User: What chemical problem does this site pose for a binder?

Reply: The target, a putative cold shock protein from Piroplasmida, offers a largely polar surface of strands and loops. Lysines, acidic residues and asparagines surround an exposed valine and tryptophan, so a binder must cover scattered nonpolar patches while accommodating charges of both signs. Every structure and outcome here is a computational prediction, and none comes from an assay.

User: The binder is a nanobody, and these are the sequences, each numbered sequentially rather than by an antibody scheme.

Target: MTRLNGVCKWFNNKKGYGFITLENGEDVFVHQSEIYADGFRSLHENEKVELEVIMDNNRKKAIHVTGPNGTHVTGTNSHYGRNDNDKFNDGYNRY

Starting nanobody: QVQLVESGGGLVQAGGSLRLSCAASGFTMNVHGTWWYRQAPGKEREWVAAIYPAIGLIWYADSVKGRFTISRDNAKNTVYLQMNSLKPEDTAVYYCNVRILISPDNDLQYWGQGTQVTVSA

Predicted starting complex, target first:
Amino acid sequence: MTRLNGVCKWFNNKKGYGFITLENGEDVFVHQSEIYADGFRSLHENEKVELEVIMDNNRKKAIHVTGPNGTHVTGTNSHYGRNDNDKFNDGYNRY
Amino acid sequence: QVQLVESGGGLVQAGGSLRLSCAASGFTMNVHGTWWYRQAPGKEREWVAAIYPAIGLIWYADSVKGRFTISRDNAKNTVYLQMNSLKPEDTAVYYCNVRILISPDNDLQYWGQGTQVTVSA
């Protein structure tokens, strides 16, 4: 599978999904379950990512979504010595 | 209300240079990104370059890396494509596409009319 570059267009933390715009301008769906994160699986608007794309029910979907060079994504978490779970009280498991 | 005007195309010998412009009128504040595409006669449209102004991120198609440079002048609301070391295979109509994000499932896309680039051997 081919690794592609993209930028997070938007991501809804409560619903656990969003869209990534690829280098070539195509938009692809991303679900939080495909996000490689250290902690809460989310993306920030305009965050640079790497991914692979599959077809699912005639729609393109992102899989194996990471930061640059296979790193954890940045997302919406803070590193100031705290795990703040109140941001993620929707139905999605952070782990 | 927003219109895009491409300019700067023309006829040039191989090895030459051109600078394309994509000027937006009807000013927009929240451009998600600007893409350049090209289409040669009888071929599918192909992506050339992209710029994401909020983060300054720039990408190029492999076929143009090292020869083309995309840039933005925010004061003029214009994106440029500097094309150096032009080859006959760069001959195409070049289009710019500007996107503005409105909502999760909705964005506005604006296309220019295209500008012809012809590179003679």
């Amino acid at each position: 599978m081919t690794r592609l570059n993209g930028v997070c267009k938007w991501f809804n933390n409560k619903k656990g999904y969003g869209f990534i715009t690829l280098e070539n301008g195509e938009d692809v769906f991303v679900h939080q379950s495909e996000i490689y994160a250290d902690g809460f699986r989310s993306l920030h608007e305009n965050e640079k990512v790497e991914l692979e794309v599959i077809m699912d029910n005639n729609r393109k979907k992102a899989i194996h979504v990471t930061g640059p060079n296979g790193t954890h994504v940045t997302g919406t978490n803070s590193h100031y010595g705290r795990n703040d779970n109140d941001k993620f009280n929707d139905g999605y498991n952070r782990y | 209300q927003v219109q895009l005007v491409e300019s700067g195309g023309g006829l040039v010998q191989a090895g030459g240079s051109l600078r394309l412009s994509c000027a937006a009128s009807g000013f927009t504040m929240n451009v998600h990104g600007t893409w350049w595409y090209r289409q040669a006669p009888g071929k599918e449209r192909e992506w050339v370059a992209a710029i994401y102004p909020a983060i300054g991120l720039i990408w190029y198609a492999d076929s143009v890396k090292g020869r083309f440079t995309i840039s933005r002048d925010n004061a003029k609301n214009t994106v440029y494509l500097q094309m150096n070391s032009l080859k006959p295979e760069d001959t195409a109509v070049y289009y710019c596409n500007v996107r503005i994000l409105i909502s999760p499932d909705n964005d506005l896309q604006y296309w220019g009319q295209g500008t012809q680039v012809t590179v003679s051997a």

Each trial makes swaps in the best nanobody so far, called the reference, and is compared with it. What happens with W59H in CDR2 together with L101E in CDR3?

Reply: The pair is predicted to weaken binding greatly, so the starting design remains the reference. The binder's Trp59 lies across the target's Asn5, Gly6, Val7 and Glu23, while its Leu101 rests against the target's Lys9. Histidine offers a smaller, more polar ring, and glutamate puts a charge in place of a hydrocarbon. The variant has no reliable pose, and neither swap can be singled out.

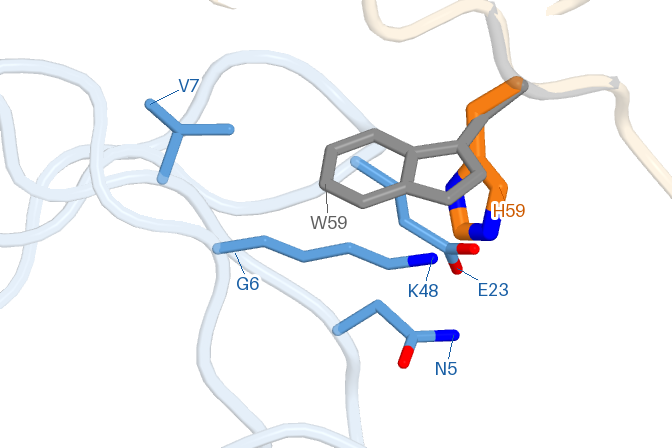
W59H is laid onto the earlier pose near the target's Asn5, Gly6, Val7, Glu23 and Lys48, with the old side chain gray, the new one orange and target residues blue. Each close-up shows one of several predicted models, with close polar atoms joined by dashes; the text goes by what most predictions agree on, which may be fewer bonds.

User: What about Y52I, in CDR2?

Reply: Predicted affinity rises, and this design becomes the reference. Like the tyrosine before it, the binder's Ile52 touches the target's Val7, although the binder's Ile55 loses its own contact with that valine. A compact, branched hydrocarbon may fit this small nonpolar patch better than a bulky ring with a hydroxyl.

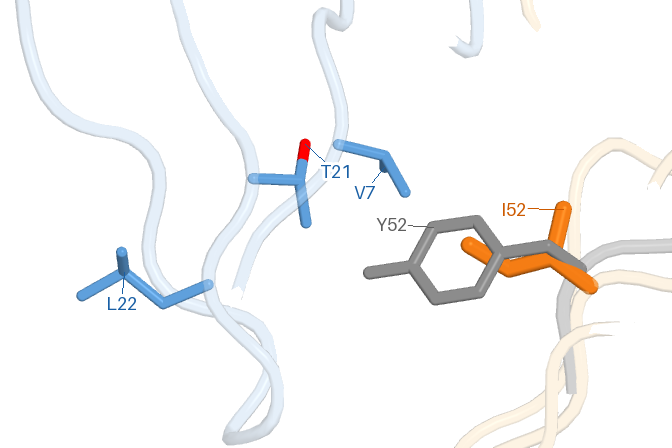
Y52I is shown with the target's Val7, Thr21 and Leu22.

User: How does L57D fare in the same loop?

Reply: It underperforms badly in silico and is dropped. The binder's Leu57 leans on the target's Lys48. Aspartate keeps that contact and adds a salt bridge, while the binder's Ala54 and Ile55 pick up the target's Asn46 and Val7, respectively. These gains do not explain the loss. Possibly leucine suits the lysine's hydrocarbon stem, and the ion pair cannot repay the cost of stripping water from a carboxylate.

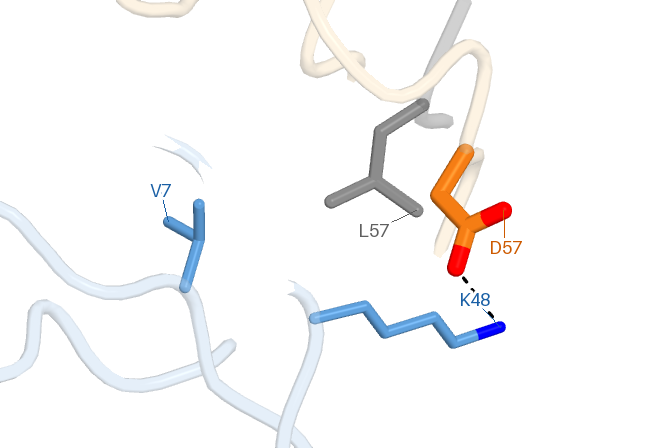
L57D is shown with the target's Val7 and Lys48.

User: And I52E?

Reply: This variant is far less likely to bind, by the model, so Ile52 stays. The isoleucine meets the target's Val7, whereas the glutamate version yields no dependable pose. Valine cannot compensate a nearby charge, which may explain why both tyrosine and isoleucine do better here.

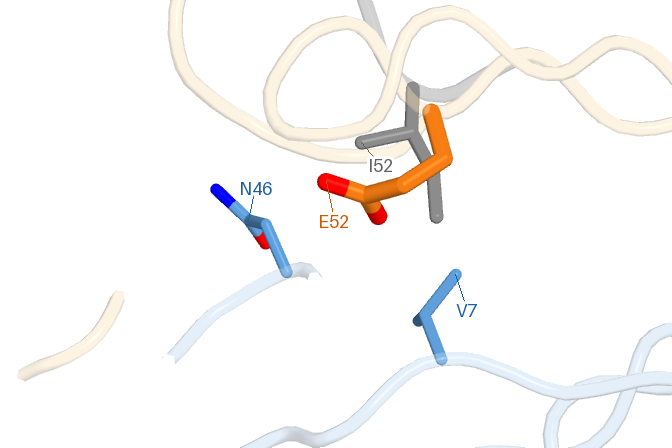
I52E is laid onto the earlier pose beside the target's Val7 and Asn46.

User: What comes of combining L57P with L101F?

Reply: Predicted affinity falls steeply, leaving the reference unchanged. The binder's Pro57 keeps the target's Lys48 and adds Val7. Its Phe101 presses on the target's Lys9 and Trp10, where leucine only grazed Lys9 and Glu45. Elsewhere, the binder's Trp35 loses the target's Asn24, its Ile55 loses Asn46, and its Pro104 loses a backbone hydrogen bond to Trp10. Either proline's rigid backbone or phenylalanine's bulk could be shifting the fit.

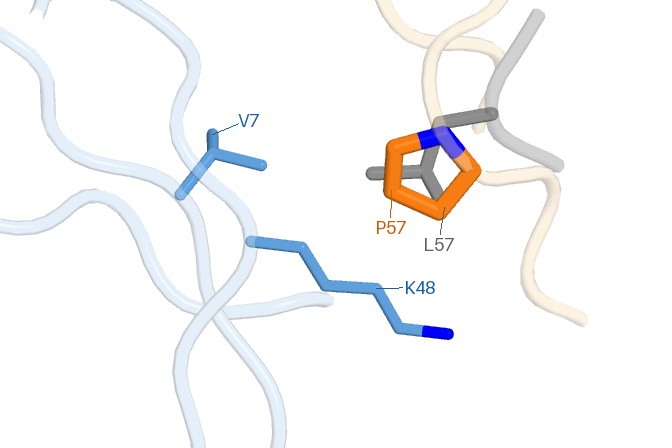
L57P is shown with the target's Val7 and Lys48.

User: What does L57F do by itself?

Reply: It is expected to reduce affinity sharply, and Leu57 is retained. Phenylalanine sits against the target's Lys48 just as leucine does, so the contacts offer no explanation. Since both are nonpolar, shape may matter as much as hydrophobicity here.

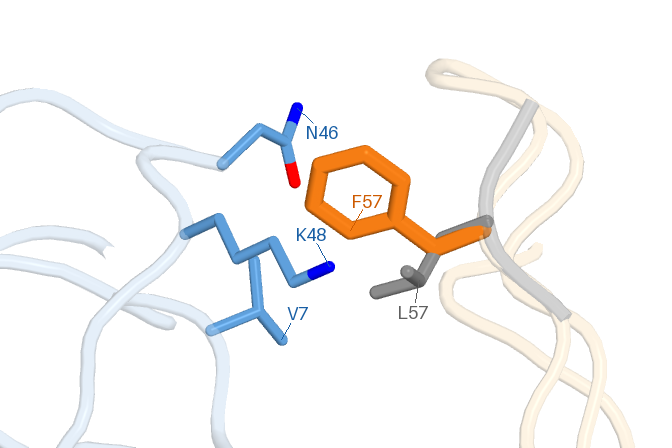
L57F is shown with the target's Val7, Asn46 and Lys48.

User: How about I55V in CDR2 with P104N in CDR3?

Reply: Together they underperform in silico and are set aside. The binder's Val55 still meets the target's Asn46, with one carbon fewer than isoleucine. Its Asn104 still touches the target's Trp10, but lacks the backbone hydrogen bond made with proline in place. A looser CDR3 or a smaller nonpolar surface could be responsible, and the trial cannot separate them.

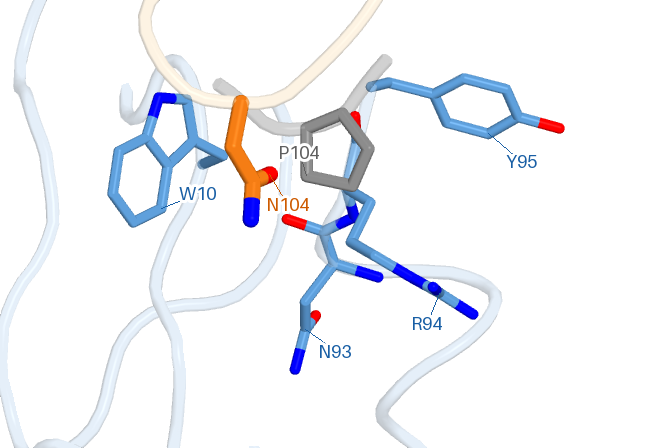
P104N is shown with the target's Trp10, Asn93, Arg94 and Tyr95.

User: What is the result of A50N, in CDR2?

Reply: The swap is predicted to weaken binding substantially, so alanine stays. Both side chains only brush the target's Glu23. With asparagine, the binder's Trp59 gains the target's Lys48, while its Trp35 loses the target's Asn24. One inference is that a larger, polar group disturbs these tryptophans without finding a partner of its own.

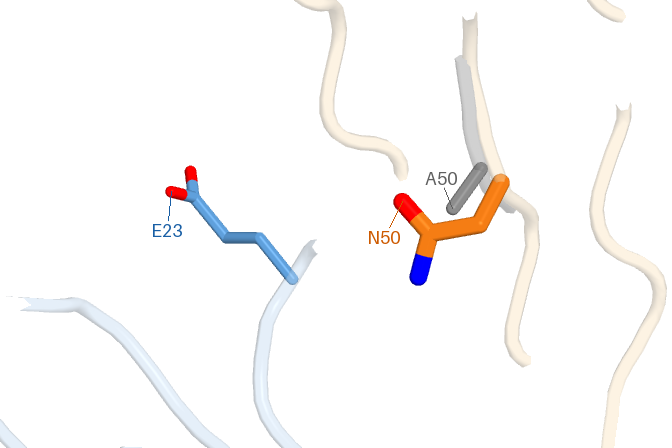
A50N is shown with the target's Glu23.

User: And D105E, in CDR3?

Reply: It outperforms the reference in silico and takes its place. The binder's Asp105 lies against the target's Trp10, and glutamate keeps that contact while adding a hydrogen bond to the target's Asn12. The charge is the same, so the extra methylene's reach is the likely benefit. The binder's Pro104 gives up both its packing and its backbone hydrogen bond with Trp10, which suggests those are dispensable.

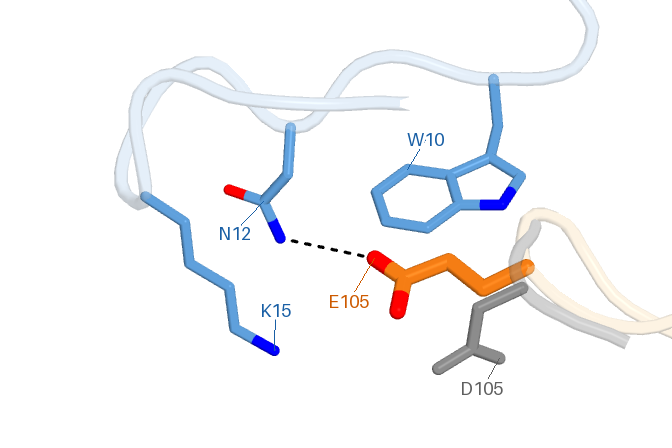
D105E is shown with the target's Trp10, Asn12 and Lys15.

User: What does A54I do in CDR2?

Reply: Predicted affinity is about the same, and the reference stands. Alanine and isoleucine alike only skim the target's Asn46, so the added hydrocarbon apparently finds little to cover.

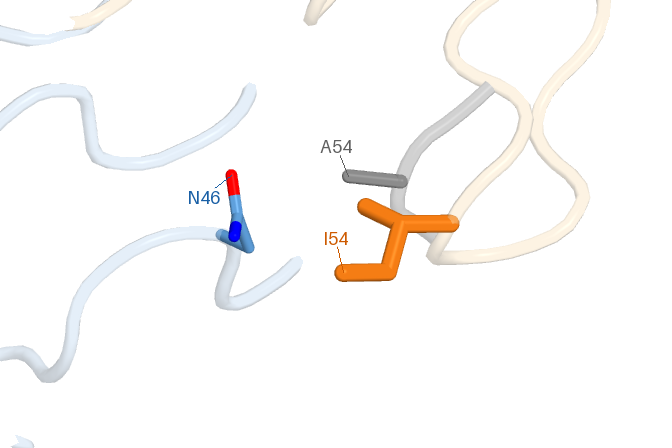
A54I is shown with the target's Asn46.

User: What happens when L101K and D107W are made together in CDR3?

Reply: The pair is expected to enhance affinity, and both swaps enter the reference. The binder's Leu101 hardly reaches the target's Glu45, but Lys101 lies against it and forms a salt bridge. The binder's Trp107 keeps contact with the target's Lys9, giving up aspartate's salt bridge there but also removing a negative charge near the target's Asp27.

In addition, the binder's His32 gains a hydrogen bond to the target's Asn46, and its Glu105 gains a salt bridge to the target's Lys15. With so much changing, this trial credits neither swap alone.

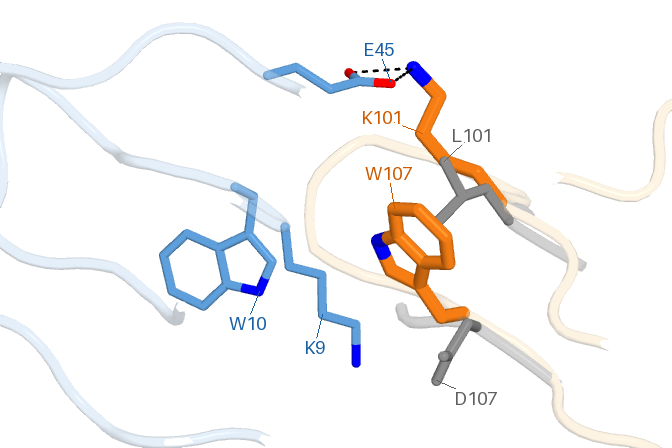
L101K and D107W are shown with the target's Lys9, Trp10 and Glu45.

User: What if W107E follows?

Reply: The variant performs about level in silico, so Trp107 remains. The binder's Glu107 still touches the target's Lys9 and brings negative charge back near the target's Asp27. The binder's Lys101 trades its salt bridge with the target's Glu45 for a hydrogen bond to the backbone of Lys9. Neither the indole nor that salt bridge therefore seems essential. This hints that Lys101, which can find either partner, drives the earlier gain, though it is never tried without a swap at 107.

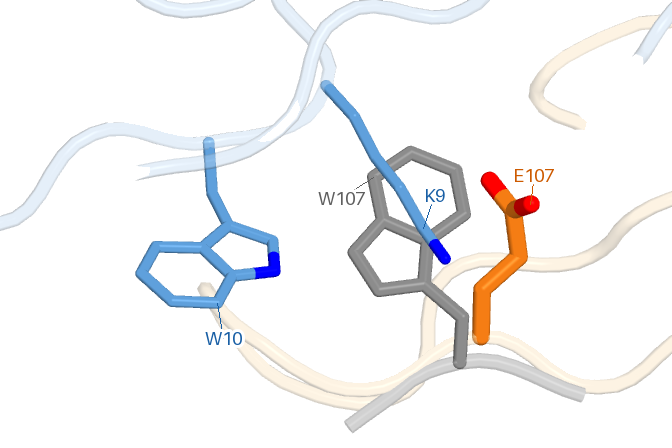
W107E is shown with the target's Lys9 and Trp10.

User: How do W35Y in CDR1 and W59F in CDR2 fare together?

Reply: Predicted affinity drops a long way, and both tryptophans are kept. The binder's Trp35 covers the target's Thr21, Asn24 and Gly25 and hydrogen bonds to the backbone of Glu23, whereas tyrosine holds only Gly25. The binder's Trp59 spans the target's Asn5, Gly6, Val7, Leu22 and Glu23, whereas phenylalanine retains just Asn5 and Glu23. The binder's Glu105 also loses its hydrogen bond to the target's Asn12. Smaller rings seem unable to cover this surface, although each swap's share is unknown.

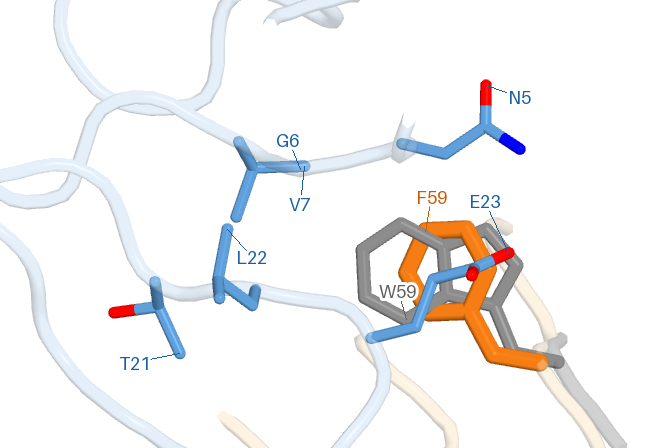
W59F is shown with the target's Asn5, Gly6, Val7, Thr21, Leu22 and Glu23.

User: What about E105Y?

Reply: It leaves predicted binding essentially unchanged, and the reference keeps Glu105. Tyrosine preserves the contact with the target's Trp10 and the hydrogen bond to Asn12, and also rests against that asparagine, but forfeits the salt bridge to the target's Lys15. Taken with the aspartate result, this suggests that reaching Asn12 matters more than carrying a charge.

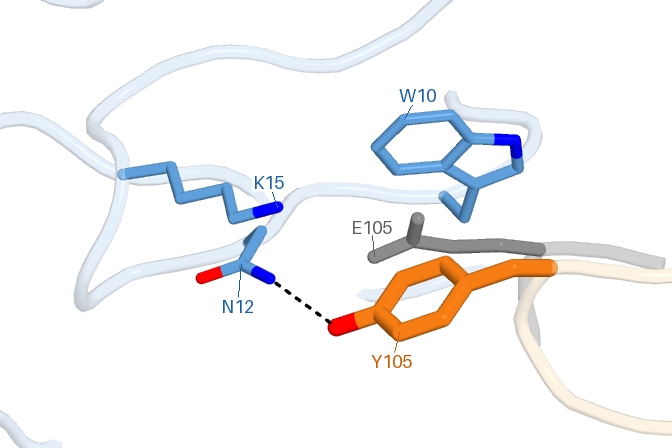
E105Y is shown with the target's Trp10, Asn12 and Lys15.

User: How does L57F behave in the current reference?

Reply: The variant is less likely to bind, by the model, though the penalty is milder than before, and Leu57 stays. The ring leaves the target's Lys48 for Val7 and Glu23, while the binder's Trp59 loses the target's Val7 and Leu22. The binder's Arg99 gains a salt bridge to the target's Asp27, apparently too little to compensate. Phenylalanine may be competing with Trp59 for space here, which fits a preference for leucine's shape in both backgrounds.

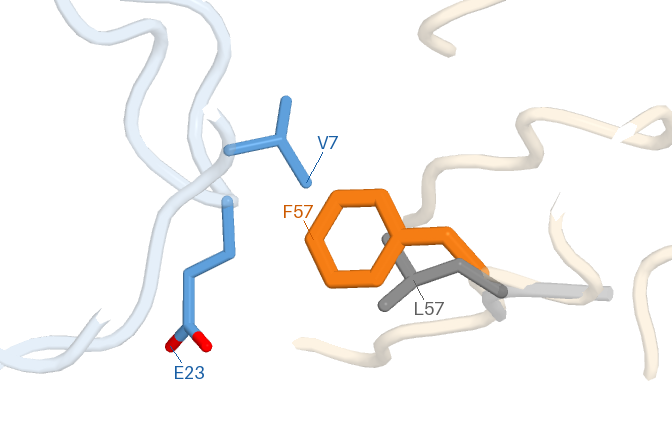
L57F is shown with the target's Val7 and Glu23, with the old binder laid onto the new pose.

User: And I100V, in CDR3?

Reply: No real change in affinity is predicted, so the reference holds. Neither side chain makes a lasting contact with the target, and trimming one carbon seems to matter little.

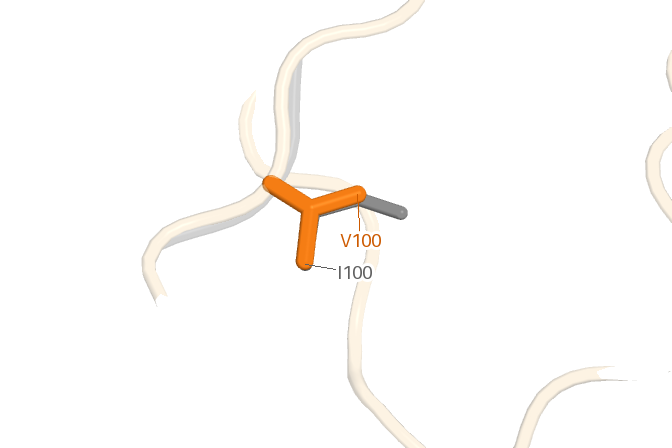
I100V is shown with no target residue close enough to be drawn.

User: What does R99N do in that loop?

Reply: It is expected to reduce affinity and is not carried forward. The binder's Arg99 lies against the target's Gly25 and hydrogen bonds to its backbone, while asparagine has no persistent contact with the target. Asparagine can also donate hydrogen bonds, but is probably too short to reach.

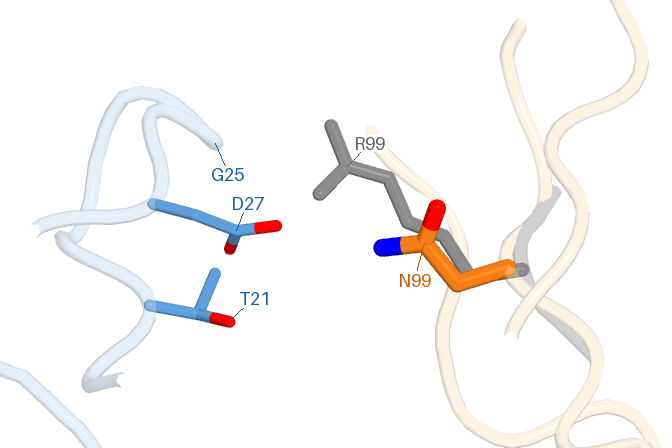
R99N is shown with the target's Thr21, Gly25 and Asp27.

User: Which design is best overall?

Reply: The one carrying Y52I, L101K, D105E and D107W. It far outperforms the starting nanobody in silico, and its interface is modelled with confidence.

Final nanobody: QVQLVESGGGLVQAGGSLRLSCAASGFTMNVHGTWWYRQAPGKEREWVAAIIPAIGLIWYADSVKGRFTISRDNAKNTVYLQMNSLKPEDTAVYYCNVRIKISPENWLQYWGQGTQVTVSA

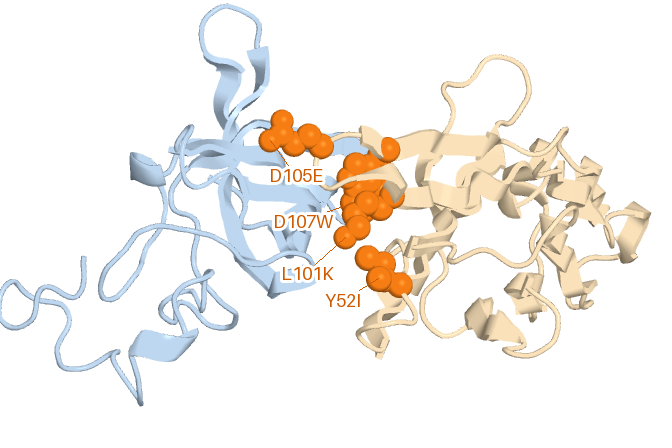
The whole final complex shows the target in pale blue and the binder in pale orange, with side chains that differ from the start as orange spheres.

User: What does this target want from a binder?

Reply: The predictions favor broad aromatic cover with hydrogen bonds to the target's backbone from Glu23 to Gly25. The binder's Trp35 and Trp59 supply the cover, and Trp35, Arg99 and the unvaried framework residues Tyr37 and Trp47 supply those bonds.

In CDR2 they favor leucine at 57 against the target's Lys48, small alanine at 50, and isoleucine at 52, although its direct contact with the target's Val7 does not persist in the final model. In CDR3 they favor a side chain at 105 that can hydrogen bond to the target's Asn12, either glutamate or tyrosine. Lysine at 101, near the target's Glu45, does well with either tryptophan or glutamate at 107. Positions 54 and 100 tolerate the nonpolar swaps tried.

The predictions argue against acidic residues at 52 or 57, phenylalanine at 57, asparagine at 50 or 99, and shrinking both Trp35 and Trp59. On this surface, shape and reach appear to be better guides than simply adding a salt bridge.